An antibody Fv against RuvC, one replacement at a time

We start with an antibody Fv that sits against a helix of the crossover junction endodeoxyribonuclease RuvC and reaches onto the neighbouring loop and strands. The structures and binding effects described here may be plausible, but all are computed and none is measured.

The target: MRVLGVDPGLTRCGVGVVEGVAGRPLTMRGVGVVRTPADAELGLRLVAIEQGIEQWLDEYRPECVAVERVFSQHNVRTVMGTAQASAVAMLCAARRGIPVALHTPSEVKAAVTGSGRADKAQVGAMVTRLLRLDAPPKPADAADALALAICHIWRAPAQNRLQQAVALHASKGRTA

The starting design: VH: QITLKESGPTLVKPTQTLTLTCTFSGFSLITDPGGVSWIRQPPGKALEWLASIIPNYHENYNPSLKSRLTVTKDTSKNQVVLTMTNMDPVDTATYYCARSRRKTFIYWGQGTLVTVSS VL: DIQMTQSPSSLSTSVGDRVTITCRASQDISNYLAWYQQKPGKAPKLLIYDADKLQSGVASRFSGSGSGTDFTFTISSLQPEDVATYFCQQADYDPPTFGQGTKLEIK

In silico complex, binder last:
Amino acid sequence: MRVLGVDPGLTRCGVGVVEGVAGRPLTMRGVGVVRTPADAELGLRLVAIEQGIEQWLDEYRPECVAVERVFSQHNVRTVMGTAQASAVAMLCAARRGIPVALHTPSEVKAAVTGSGRADKAQVGAMVTRLLRLDAPPKPADAADALALAICHIWRAPAQNRLQQAVALHASKGRTA
Amino acid sequence: QITLKESGPTLVKPTQTLTLTCTFSGFSLITDPGGVSWIRQPPGKALEWLASIIPNYHENYNPSLKSRLTVTKDTSKNQVVLTMTNMDPVDTATYYCARSRRKTFIYWGQGTLVTVSS
Amino acid sequence: DIQMTQSPSSLSTSVGDRVTITCRASQDISNYLAWYQQKPGKAPKLLIYDADKLQSGVASRFSGSGSGTDFTFTISSLQPEDVATYFCQQADYDPPTFGQGTKLEIK
């Protein structure tokens, strides 16, 4: 399974591609950051994010895009920009018919480190070990994108079983 | 029409640094998918990938040569520059730049032969 | 690094003949394989990508097949202009790697 992880942000949008299956060693295929000038108009920044995400989807042809779930917190100013960047990433995937999976920050931390309250250094260290990298990816947004992809690879079997169970239940509710 | 052309010295002495420039037209490193790669071919031997530069990606280098290679871009001039340090006679090869996408090399420059000798 | 092994290393055949060249990867590369043609003193030219997809502007007598570790390149009816060396290249893992080539000549 090849997964593109996206850690959305207006100025820096972390991107990372991981390939593997649960229970087997994982391989990093690529890592990077889509950057936009902080002083550019918002619409043009969103275009730059769209172009960057499209280039990543084209290059790696992932089977799924994992995006960090955005929720309102104490940082209202940053949450709006993050949500806008997240929406662009989801739109790019949807136009290509690529499934989008949303994962919370605590879910990703728990999957990668065993603790939903892990700090960024702990997540970066575990990503480096799990992907057998020489050094932690920089900046932290890139490491977080890889962590999202790892999380999805490890959680996808359980999600797929749940989706199959829901579909089966819905079909049982219809009698011919 | 996509074109690429390599330029730089054709003769380099051992231990010197090689600098090659790829000048391209017909595509944009900023807006188009893919990037530019450098590949070399020693006389009578297989092709060897050296490096790739793709927007929004970390530059990517052949691990066996990584400590000697740097690739940079000048988007205002449509140029990509390869720098290779500490040249040795075994580095004698034809050096190509290519328009690359998905690790595949789609359009190639004509190549430039670089000879390393004392 | 993934080793790419081509067979045969050279081949001599007649105009109009069917030509088959094989390529084996040292590990599974899915369908991420390309074929190139290189004439003496010229740069390589991409013929086939993704194992079986013909590059734009390439003659339909060229084809490719295979997946995993074993791949085949075919010229259905050899033409005089097809005299060249042919290379496979895996496009799955870093570093991308090339076969040593197959030199094709006409009798």

Numbering runs sequentially along each chain, without an antibody scheme. The heavy-chain loops cover target Gln55, Trp56, Asp58 and Glu59 on the helix. The light chain meets a basic patch, pairing its Asp50 with target Arg61 and its Asp92 with target Arg2 and Arg29.

Round 1. We try heavy-chain Tyr57Asp. The tyrosine rests against target Trp56 and hydrogen-bonds to the backbone of Gln55. The replacement is expected to reduce affinity sharply, and the variant cannot be placed reliably on the target. Losing the ring while adding negative charge near an acidic helix is probably the cause.

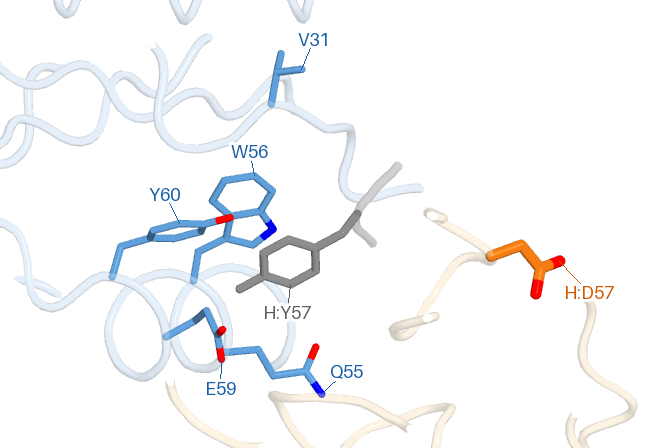
Heavy-chain Tyr57Asp laid onto the earlier pose, with the old side chain gray, the new one orange, and target Val31, Gln55, Trp56, Glu59 and Tyr60 blue. Each close-up shows one of several predicted models, with close polar atoms joined by dashes; only those that persist from model to model count as bonds in the text.

Round 2. Heavy-chain Gly34Ser adds a small side chain where glycine just grazes target Glu59. This is predicted to be very harmful, again leaving no dependable binding pose. The loop may need glycine's compactness or backbone freedom here. We keep the starting design.

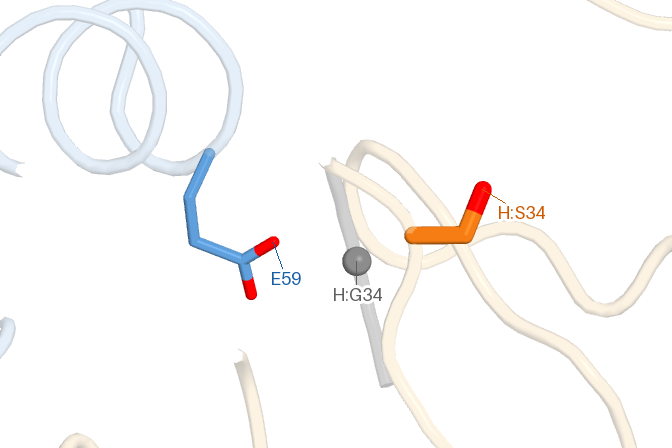
Heavy-chain Gly34Ser beside target Glu59.

Round 3. Light-chain Ser30Lys replaces a serine that has no lasting contact with the target. It is expected to enhance affinity, and becomes the best design so far. The lysine forms a salt bridge with target Glu19, which apparently outweighs sitting near the positive target Arg2.

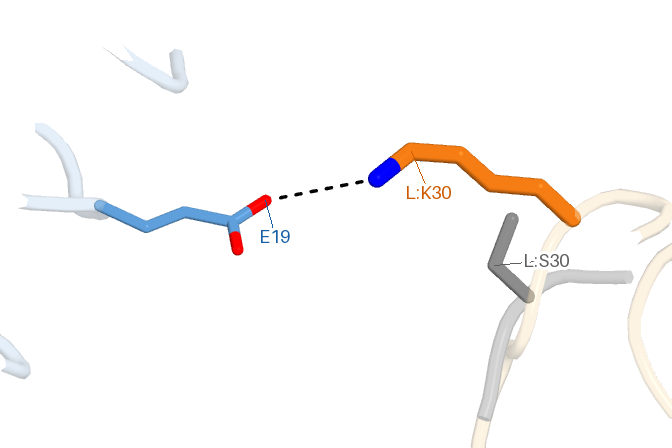
Light-chain Ser30Lys beside target Glu19.

Round 4. At the same position, light-chain Lys30Tyr puts an aromatic ring in place of the partner of target Glu19. We expect this to hurt badly, so lysine stays. No convincing pose emerges. The missing salt bridge is unlikely to be the whole story, since serine lacks it too; the bulky ring may also fit poorly.

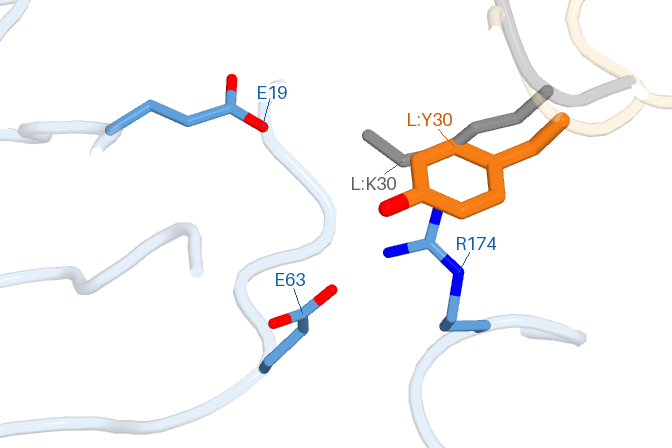
Light-chain Lys30Tyr with target Glu19, Glu63 and Arg174.

Round 5. Now consider heavy-chain Arg102Lys. The arginine lies against target Asp58, Glu59 and Arg61, with a salt bridge to Asp58 and hydrogen bonds to Glu59 and the Asp58 backbone. A large reduction in affinity is expected. Lysine still touches target Asp58 and bonds through its backbone to Arg61, but the salt bridge goes, as does the one between light-chain Lys30 and target Glu19. Positive charge alone seems insufficient without arginine's broad, hydrogen-bonding tip, so we keep arginine.

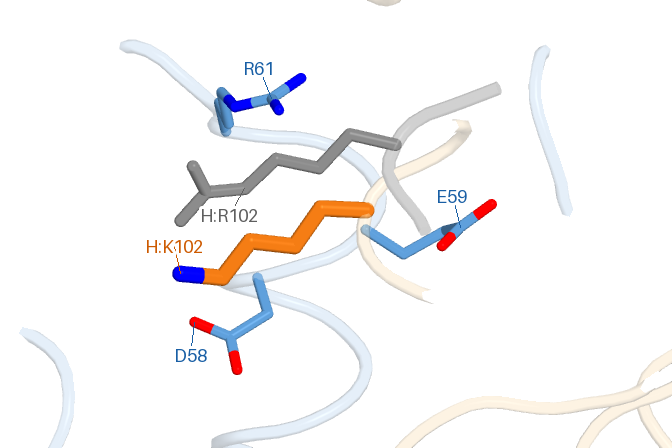
Heavy-chain Arg102Lys with target Asp58, Glu59 and Arg61.

Round 6. Light-chain Tyr32Trp enlarges a ring that leans on target Arg61. The replacement is predicted to be harmless but no improvement, and is not carried forward. Tryptophan touches target Arg2 as well as Arg61, which suggests that tyrosine already supplies the useful packing.

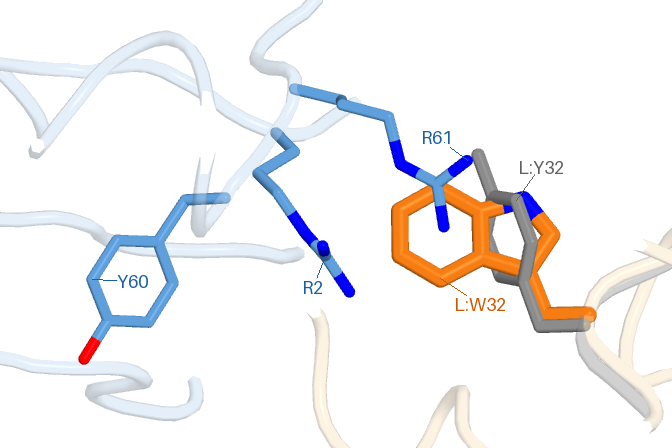
Light-chain Tyr32Trp with target Arg2, Tyr60 and Arg61.

Round 7. Light-chain Tyr93Phe removes the hydroxyl from a ring lying against target Arg29. Affinity is expected to stay about the same, and we retain tyrosine. Phenylalanine makes the same contact, while light-chain Asp92 gains a salt bridge to that arginine. The hydroxyl appears dispensable.

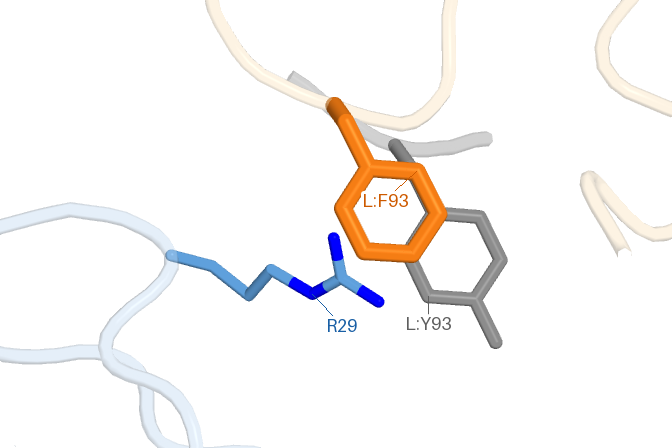
Light-chain Tyr93Phe beside target Arg29.

Round 8. Heavy-chain Pro55Gly changes a residue that only brushes target Gln55. This is predicted to be helpful, and joins light-chain Lys30 in the best design so far. Glycine makes equally little contact, so the contacts offer no clear explanation. Perhaps removing proline's constraint lets the loop settle more comfortably.

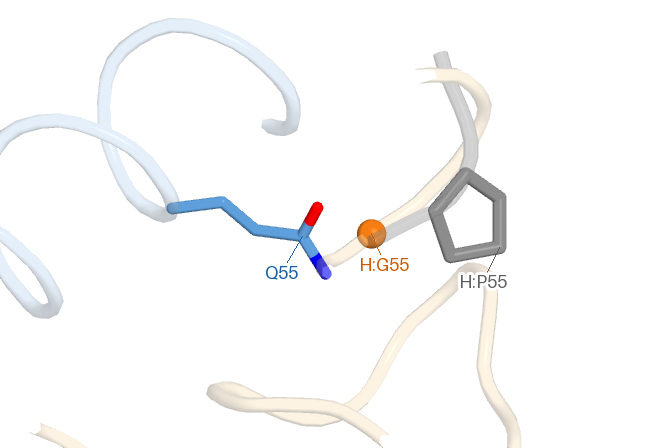
Heavy-chain Pro55Gly beside target Gln55.

Round 9. In the same loop we try heavy-chain His58Phe. The histidine nestles against target Trp56 and Tyr60, and hydrogen-bonds to the latter. The replacement is expected to hurt, so histidine stays. Phenylalanine retains the contact with target Trp56 but loses Tyr60, and light-chain Tyr32 comes off target Arg61. This spot seems to favor a ring that can also hydrogen-bond.

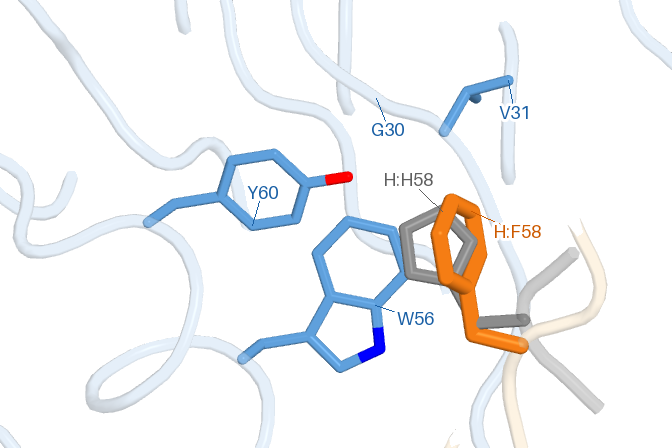
Heavy-chain His58Phe with target Gly30, Val31, Trp56 and Tyr60.

Round 10. Heavy-chain Ile30Leu moves a side-chain branch on a residue whose backbone hydrogen-bonds to target Gln55. It is expected to reduce affinity, and we set it aside. Leucine holds no stable contact, and heavy-chain Asp32 and Pro33 lose their hold on target Gln55 and Asp58, respectively. The loop probably shifts, at a cost that new contacts elsewhere do not repay.

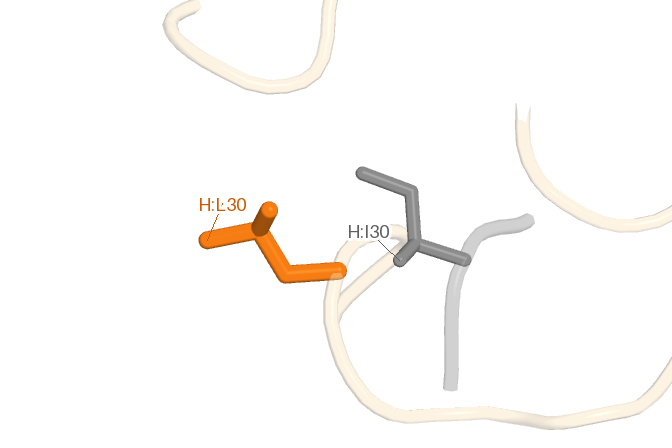
Heavy-chain Ile30Leu, with no target residue near enough to be drawn.

Round 11. Light-chain Pro96Arg puts a long, positive side chain where proline makes no consistent contact. We expect it to enhance affinity greatly, and it enters the best design so far. The arginine forms a salt bridge with target Glu59, heavy-chain Asn60 gains a hydrogen bond to that same glutamate, and heavy-chain Thr31 meets target Gln51. Although heavy-chain Arg102 gives up some hydrogen bonding, fuller pairing of the glutamate likely explains the gain.

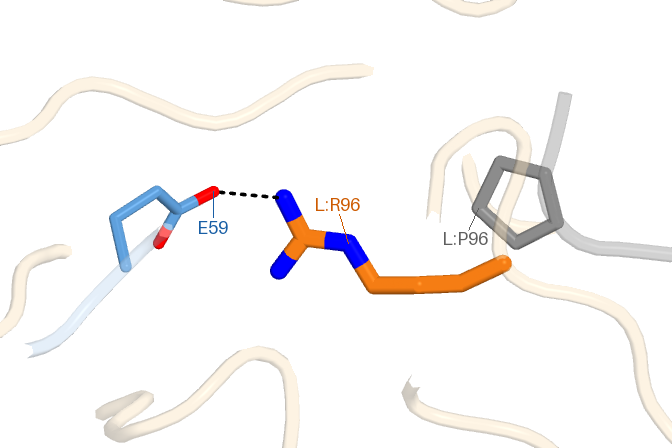
Light-chain Pro96Arg beside target Glu59.

Round 12. Heavy-chain Leu29Val shortens a residue that scarcely reaches target Gln55. The predicted effect is neutral, so leucine remains. Valine is just as peripheral, and a new bond from the heavy-chain Gly34 backbone to target Asp58 brings no evident benefit.

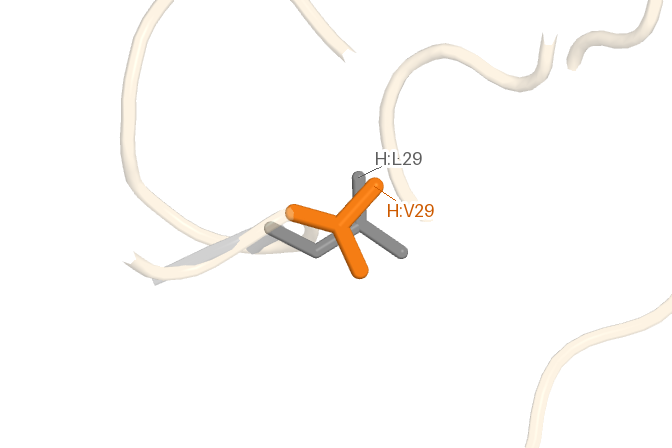
Heavy-chain Leu29Val, with no target residue within drawing distance.

Round 13. With heavy-chain Gly34Leu we return to a glycine that now skims target Gln55 and Asp58. The replacement is predicted to be harmful and is dropped. Leucine finds no steady partner, and hydrogen bonds vanish from heavy-chain Asn60 to target Glu59 and from heavy-chain Arg102 to target Asp58. Together with serine, this suggests that a side chain here, polar or hydrophobic, disturbs the surrounding loops.

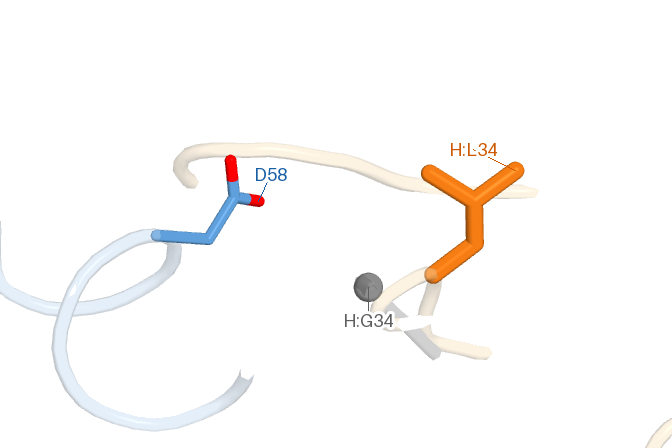
Heavy-chain Gly34Leu beside target Asp58.

Round 14. Heavy-chain Ile30Asp places a charge on the residue whose backbone bonds to target Gln55. Little change in affinity is expected, and we keep isoleucine. Aspartate preserves the bond that leucine loses, so backbone placement seems to matter more here than hydrophobicity.

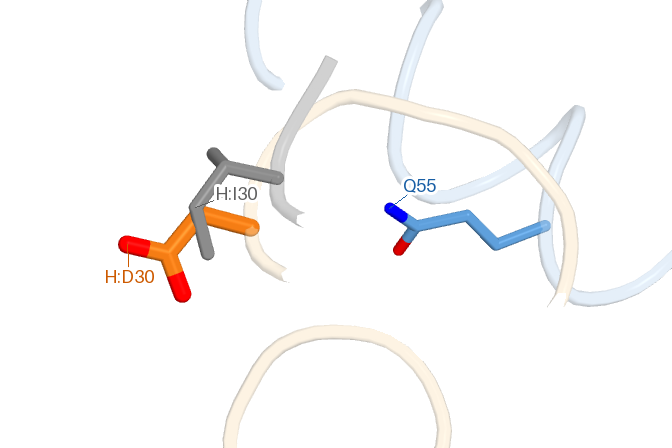
Heavy-chain Ile30Asp beside target Gln55.

The best design overall carries light-chain Ser30Lys, heavy-chain Pro55Gly and light-chain Pro96Arg, and is predicted to bind far better than the start.

Its sequence: VH: QITLKESGPTLVKPTQTLTLTCTFSGFSLITDPGGVSWIRQPPGKALEWLASIIGNYHENYNPSLKSRLTVTKDTSKNQVVLTMTNMDPVDTATYYCARSRRKTFIYWGQGTLVTVSS VL: DIQMTQSPSSLSTSVGDRVTITCRASQDIKNYLAWYQQKPGKAPKLLIYDADKLQSGVASRFSGSGSGTDFTFTISSLQPEDVATYFCQQADYDPRTFGQGTKLEIK

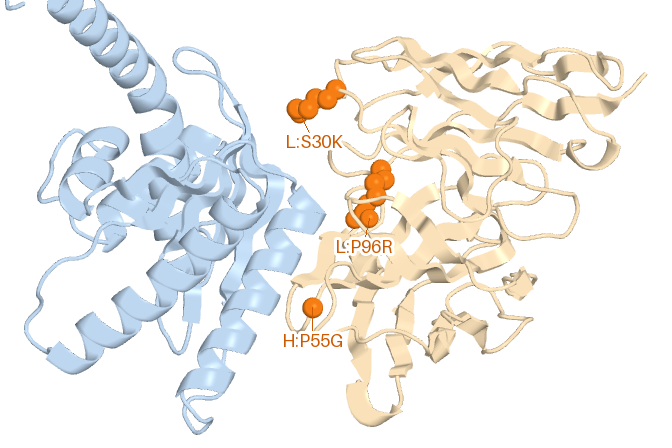
The whole final complex, with the target pale blue, the binder pale orange, and side chains that differ from the start as orange spheres.

So what does this target want? The predictions favor positive side chains facing its acidic residues: arginine at heavy-chain 102 for target Asp58, arginine at light-chain 96 for target Glu59, and lysine at light-chain 30 for target Glu19. Light-chain Asp50 and Asp92 complement target Arg61 and Arg2 in the model, though neither is varied here. In the heavy chain, the predictions also favor tyrosine at 57, a hydrogen-bonding ring at 58 against target Trp56 and Tyr60, glycines at 34 and 55, and a residue at 30 that keeps its backbone bonded to target Gln55.

Light-chain 32 and 93 appear to tolerate another aromatic ring. What the predictions discourage is tyrosine at light-chain 30, aspartate at heavy-chain 57, a side chain at heavy-chain 34, and seemingly conservative replacements that sacrifice a specific hydrogen bond or salt bridge.